A nanobody against a putative molybdenum carrier protein from Legionella

The binder, a nanobody, covers a patch of this putative Legionella molybdenum carrier protein made of loops, strand edges and parts of helices. Every structure and effect described here is a model's prediction, untested at the bench.

Target sequence: MNLPIDEIISGGQTGVDRAALDFAISHSIPHGGACPKGRFAEDGKLSEKYQMYEVGTDESQLSVNYSLRTVENIKQSDGTLILVPVYPIPEGVSDGTKMTIKKTKELKKPVFVYQFGHSSVEDIRDWLKQNKIKILNVAGPRESNFPGVYHKSYALLEALFSLNRSL

Starting nanobody: QVQLVESGGGSVQAGGSLRLSCAASGYTVDDYQTAWFRQAPGKGDERVAVINTKLGSTNYADSVKGRFTISQDNAKNTVYLQMNSLKPEDTALYYCASAGFGGTLRRSGNWGQGTQVTVSS

Numbering runs sequentially along each chain, without an antibody scheme. The binder's CDR3 initially lies across target Asp6, Glu7, Gln76 and Ile135, while CDR1 and CDR2 meet the region around target Pro30, His31 and Gln51. Each step makes a replacement in the incumbent, the best design so far, beginning with the starting nanobody.

At first pass, p.Thr104Trp is predicted to hurt binding badly. This CDR3 threonine nestles among target Glu7, Ile9, Gln76 and Ile135 and hydrogen-bonds to the Gln76 backbone. The variant cannot be placed reliably, probably because an indole is too large for that space.

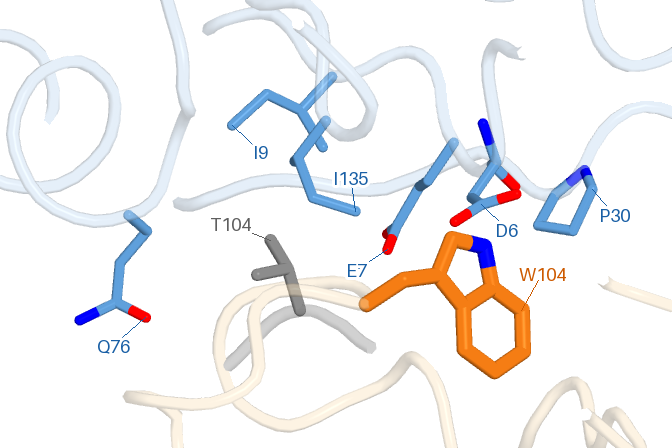
The p.Thr104Trp variant is laid onto the earlier pose near target Glu7, Ile9, Gln76 and Ile135, with the old side chain gray, the new one orange and target residues blue. These views use one predicted model apiece and draw its polar contacts as dashes; the description keeps to bonds found in a majority of the models.

With p.Gln33Tyr in place, the binder is expected to bind worse. In CDR1, glutamine hydrogen-bonds to target His31, including its backbone, and rests against His31 and Gln51. Tyrosine keeps the hydrogen bonds but leans on target Pro30 instead, while binder Arg47 loses its hold on that proline. The ring may crowd its neighbour, and new contacts from binder Tyr32 and Asn59 evidently do not compensate.

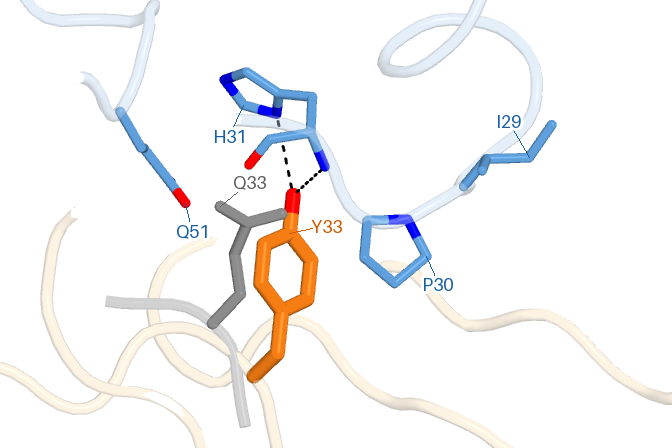
The p.Gln33Tyr replacement is shown with target Pro30, His31 and Gln51.

The p.Leu105Phe variant binds far worse in the model. This CDR3 leucine sits against target Glu7 and Pro30, with its backbone hydrogen-bonded to Glu7. Phenylalanine yields no dependable complex, suggesting that a broad, rigid ring does not fit there.

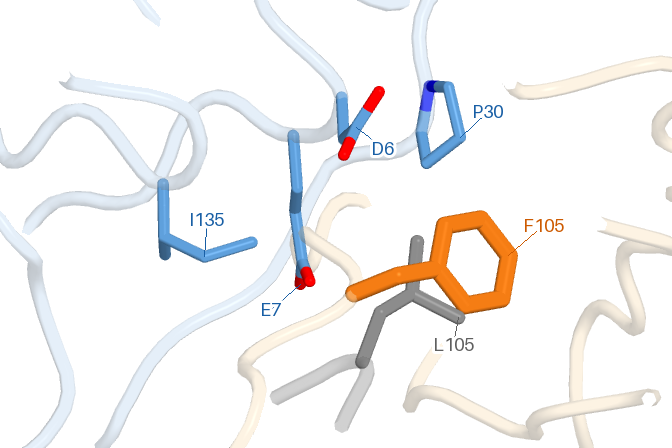
The p.Leu105Phe variant is overlaid on the earlier pose beside target Glu7 and Pro30.

Under p.Asn52His, predicted binding is much worse. The CDR2 asparagine hydrogen-bonds to target Gln51, whereas the histidine variant has no clear docking position. Histidine can also form hydrogen bonds, so its size or geometry is the likelier problem.

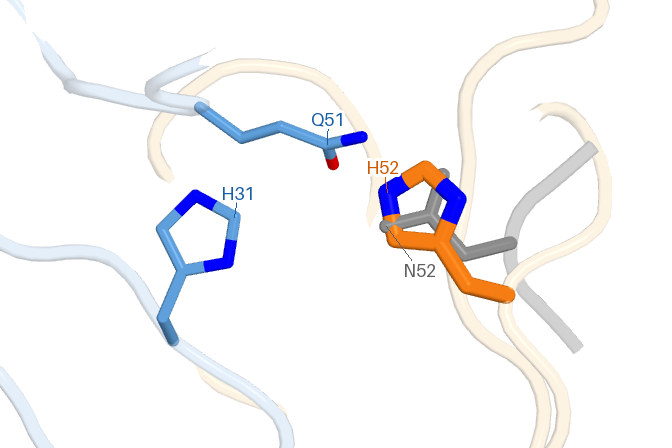
The p.Asn52His replacement appears with target His31 and Gln51.

What p.Gln33Asn does to computed binding is weaken it sharply, leaving the placement uncertain. Asparagine keeps the amide but is one carbon shorter, and may fall short of target His31. That would fit the milder loss with tyrosine, which still reaches it.

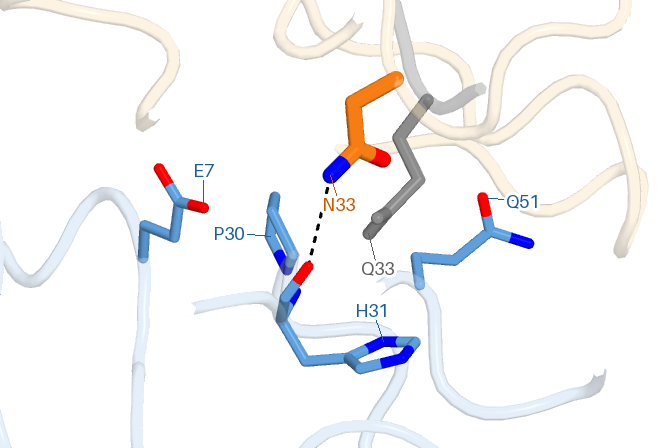
The p.Gln33Asn replacement is drawn with target Pro30, His31 and Gln51.

In the model, p.Leu105Arg seems to hurt binding severely. Arginine might in principle pair with target Asp6 or Glu7, yet no trustworthy arrangement emerges. Together with the phenylalanine result, this suggests that the space by target Pro30 suits a compact aliphatic group.

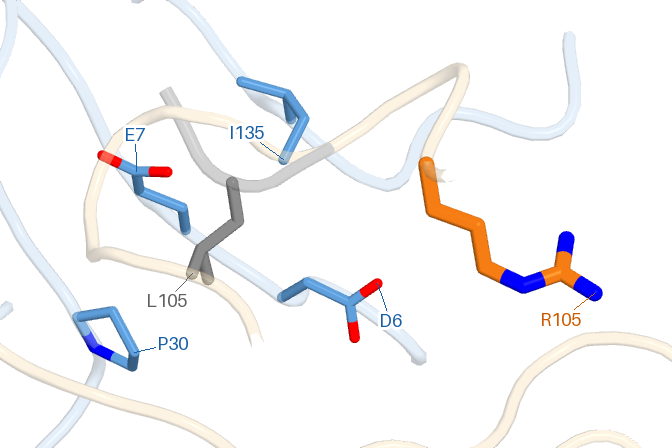
The p.Leu105Arg variant is laid onto the earlier pose near target Asp6, Glu7 and Pro30.

With p.Arg106Thr, the binder is predicted to bind far worse. The CDR3 arginine forms a salt bridge with target Asp6, which short, neutral threonine cannot reproduce. The variant docks unconvincingly, so that charge pair may anchor the loop.

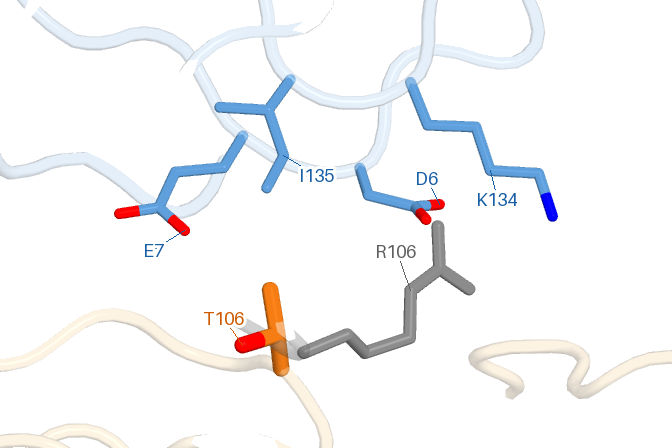
The p.Arg106Thr replacement is shown with target Asp6, Glu7, Lys134 and Ile135.

The p.Arg107Lys variant is predicted to bind better and becomes the incumbent. In CDR3, arginine lies against target Gln76 and forms a salt bridge with Asp78. Lysine gives up that bridge but keeps Gln76, meets Ile135 and hydrogen-bonds to the Lys75 backbone. Both sit near the positive charge of target Lys109, so the gain more likely reflects the slimmer side chain's fit than any relief from repulsion.

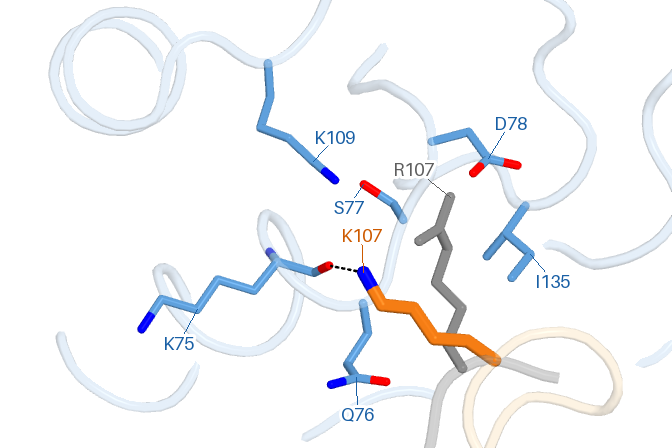
The p.Arg107Lys replacement is drawn among target Lys75, Gln76, Asp78, Lys109 and Ile135.

Under p.Gly102Ser, modelled binding is far worse. This CDR3 glycine makes main-chain hydrogen bonds with the backbones of target Gly33 and Gln51. Serine holds no lasting contact, the nanobody moves, and binder Leu55 leaves target His31 and Gln51. So close a backbone approach may leave no room for a side chain.

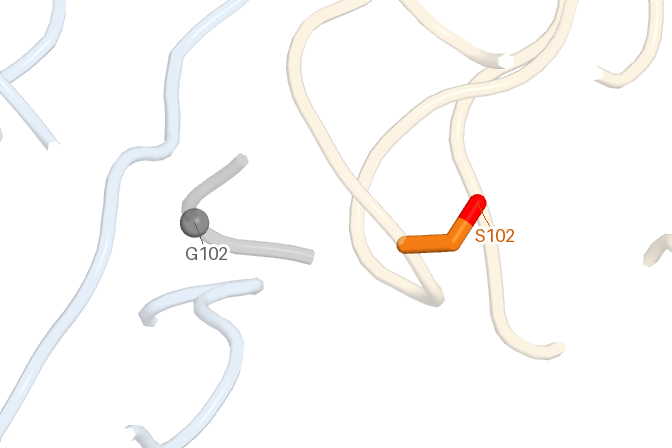
For p.Gly102Ser, the old binder is laid onto the new pose, with no target residue near enough to draw.

The predicted effect of p.Gly103Tyr is to strengthen binding, and it joins Lys107 in the incumbent. Glycine here only grazes target Glu7 and Tyr53, whereas the new ring settles against Tyr53. Binder Ser108 also gains a hydrogen bond to target Gln76. The added aromatic contact plausibly outweighs the loss of binder Gly102's bond to target Gln51.

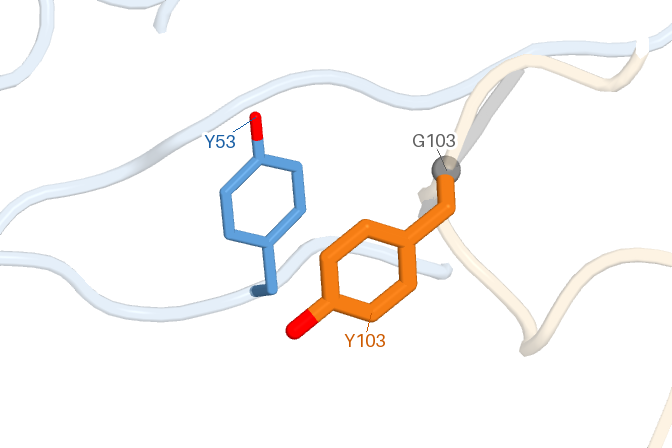
The p.Gly103Tyr replacement is shown with target Tyr53.

By prediction, p.Thr104Val seems binding-neutral and is not retained. In this incumbent, threonine contacts only target Ile135, and the similarly sized valine adds Gln76. There are trades elsewhere, including loss of binder Leu105's backbone bond to target Glu7. Set beside tryptophan, this suggests that size matters more here than the hydroxyl.

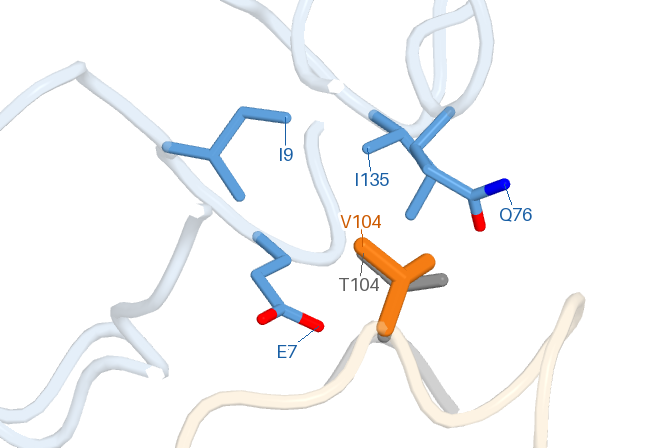
The p.Thr104Val replacement appears with target Glu7, Ile9, Gln76 and Ile135.

With p.Asn52Arg in place, expected binding drops steeply. No credible complex forms to replace the one in which asparagine bonds to target Gln51. Like histidine, arginine is larger, which points to a tight site suited to a small polar group.

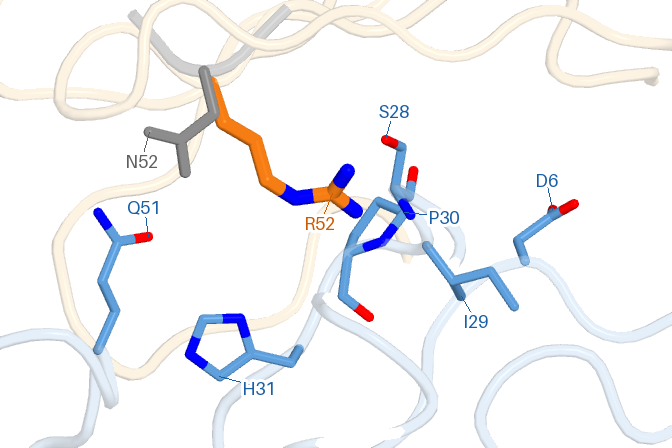
The p.Asn52Arg variant is overlaid on the earlier pose near target Pro30, His31 and Gln51.

The p.Ser108Leu variant binds about as well in the model, so the incumbent stands. This CDR3 position exchanges a hydrogen bond to target Gln76 for nonpolar contact with the same residue, apparently an even trade. New hydrogen bonds from binder Asp62 to target Asn2 and binder Lys107 to the target Ser77 backbone bring no net gain.

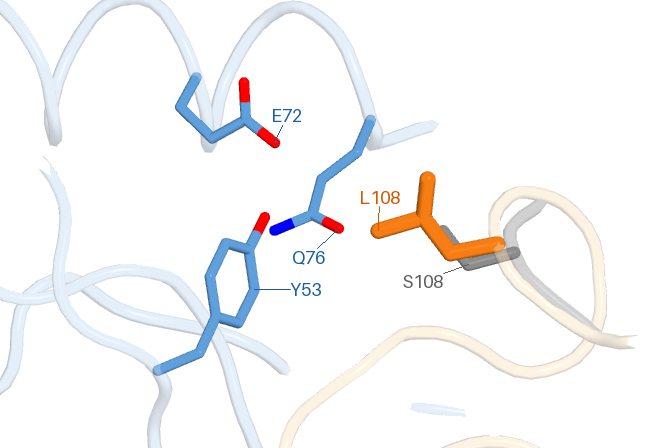
The p.Ser108Leu replacement is drawn with target Tyr53, Glu72 and Gln76.

Under p.Leu55Asn, computed binding is worse. The CDR2 leucine covers target His31 and Gln51, which the more polar asparagine merely brushes, and binder Asn59 loses its bond to the target His27 backbone. Lost nonpolar cover is the likely cost, even though binder Lys107 gains links to target Ser77 and Asp78.

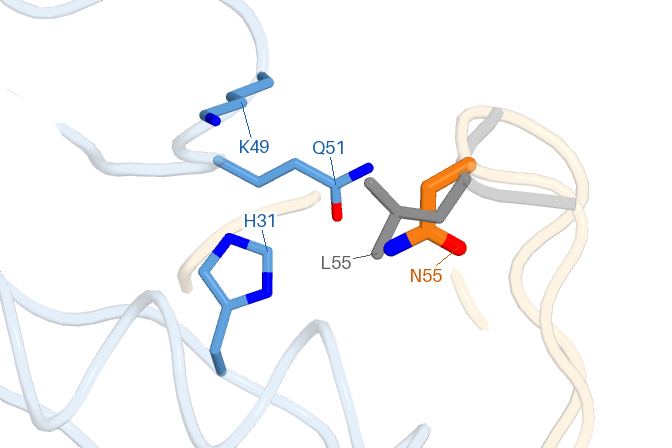
The p.Leu55Asn replacement is shown with target His31, Lys49 and Gln51.

What p.Gly56Asp does to predicted binding is leave it about as is, and it is not adopted. Neither residue at this CDR2 position keeps contact with the target, so the added charge presumably faces solvent.

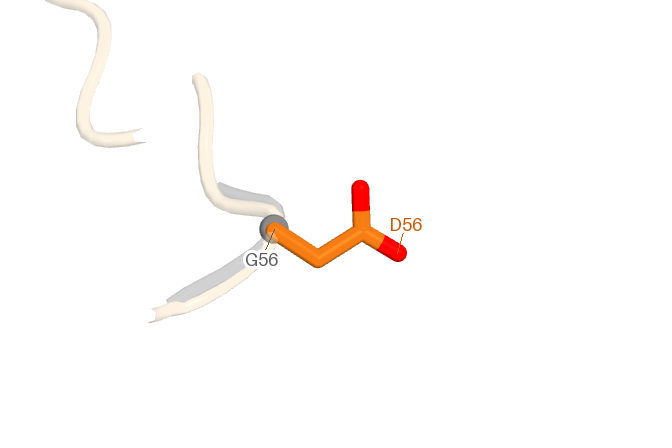
The p.Gly56Asp replacement is shown with no target residue close enough to draw.

In the prediction, p.Gly102Pro hurts binding greatly. Proline lacks a backbone NH and restricts the loop. It loses the bond to target Gly33 and only skims Tyr53, and the nanobody resettles with binder Leu55 drawn from target His31 and Gln51 to Ile25. As with serine, the backbone pairing appears to depend on glycine.

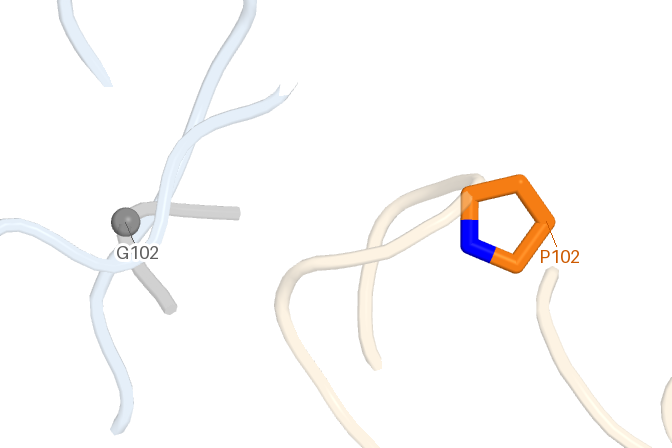
For p.Gly102Pro, the old binder is overlaid on the new pose, with no target residue within drawing distance.

With p.Ser108Gln, the binder is expected to bind better, and this variant becomes the incumbent. Serine hydrogen-bonds to target Gln76, while the longer glutamine lies along both Gln76 and Tyr53 and hydrogen-bonds to Tyr53. Binder Lys107 also engages target Ser77 and Asp78, but it does so in the Asn55 variant too. Reach combined with a polar tip, which leucine lacks, is therefore the likelier explanation.

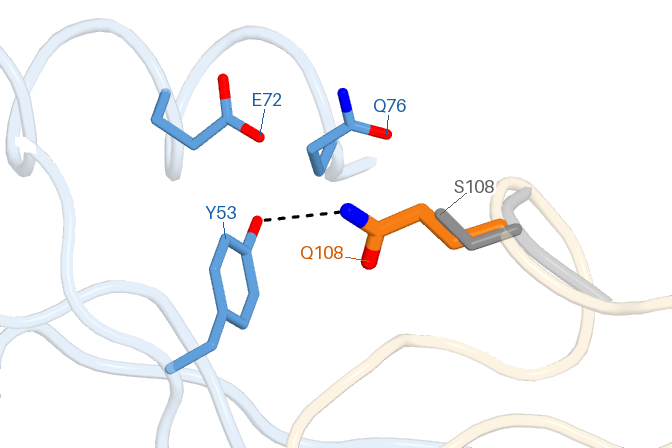
The p.Ser108Gln replacement appears with target Tyr53, Glu72 and Gln76.

The best design overall is p.Gly103Tyr/p.Arg107Lys/p.Ser108Gln. It has a confidently modelled interface and is predicted to bind far better than the starting nanobody.

Final sequence: QVQLVESGGGSVQAGGSLRLSCAASGYTVDDYQTAWFRQAPGKGDERVAVINTKLGSTNYADSVKGRFTISQDNAKNTVYLQMNSLKPEDTALYYCASAGFGYTLRKQGNWGQGTQVTVSS

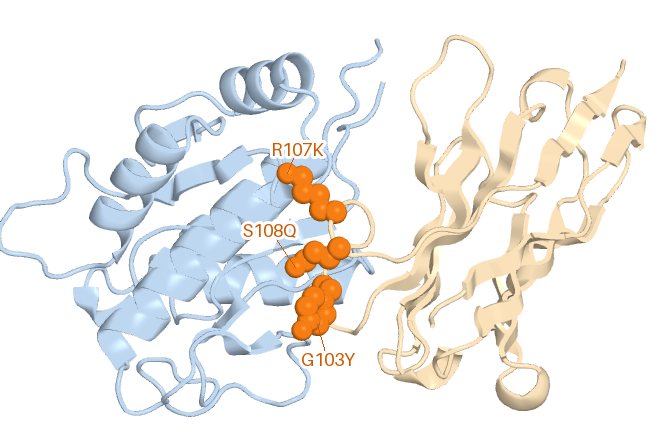
The whole final complex has the target in pale blue, the binder in pale orange and the side chains that differ from the start as orange spheres.

For this target, the predictions favor an interface carried largely by CDR3. They call for Gly102 against the target Gly33 backbone, a small branched residue at binder position 104 by target Ile135, Leu105 with its backbone at target Glu7, and Arg106 paired with target Asp6. Gains come from an aromatic ring at position 103 and a long amide at 108, both meeting target Tyr53, and from lysine at 107 along target Lys75 to Asp78.

Outside CDR3, they favor the binder's small polar Asn52 at target Gln51 and nonpolar Leu55 over target His31 and Gln51. Binder Gln33 also fares better than either alternative, although it makes no steady contact in the final model. The changes to avoid are bulk at binder positions 52, 104 and 105, replacing Gly102, making Leu55 polar and removing the charge of Arg106.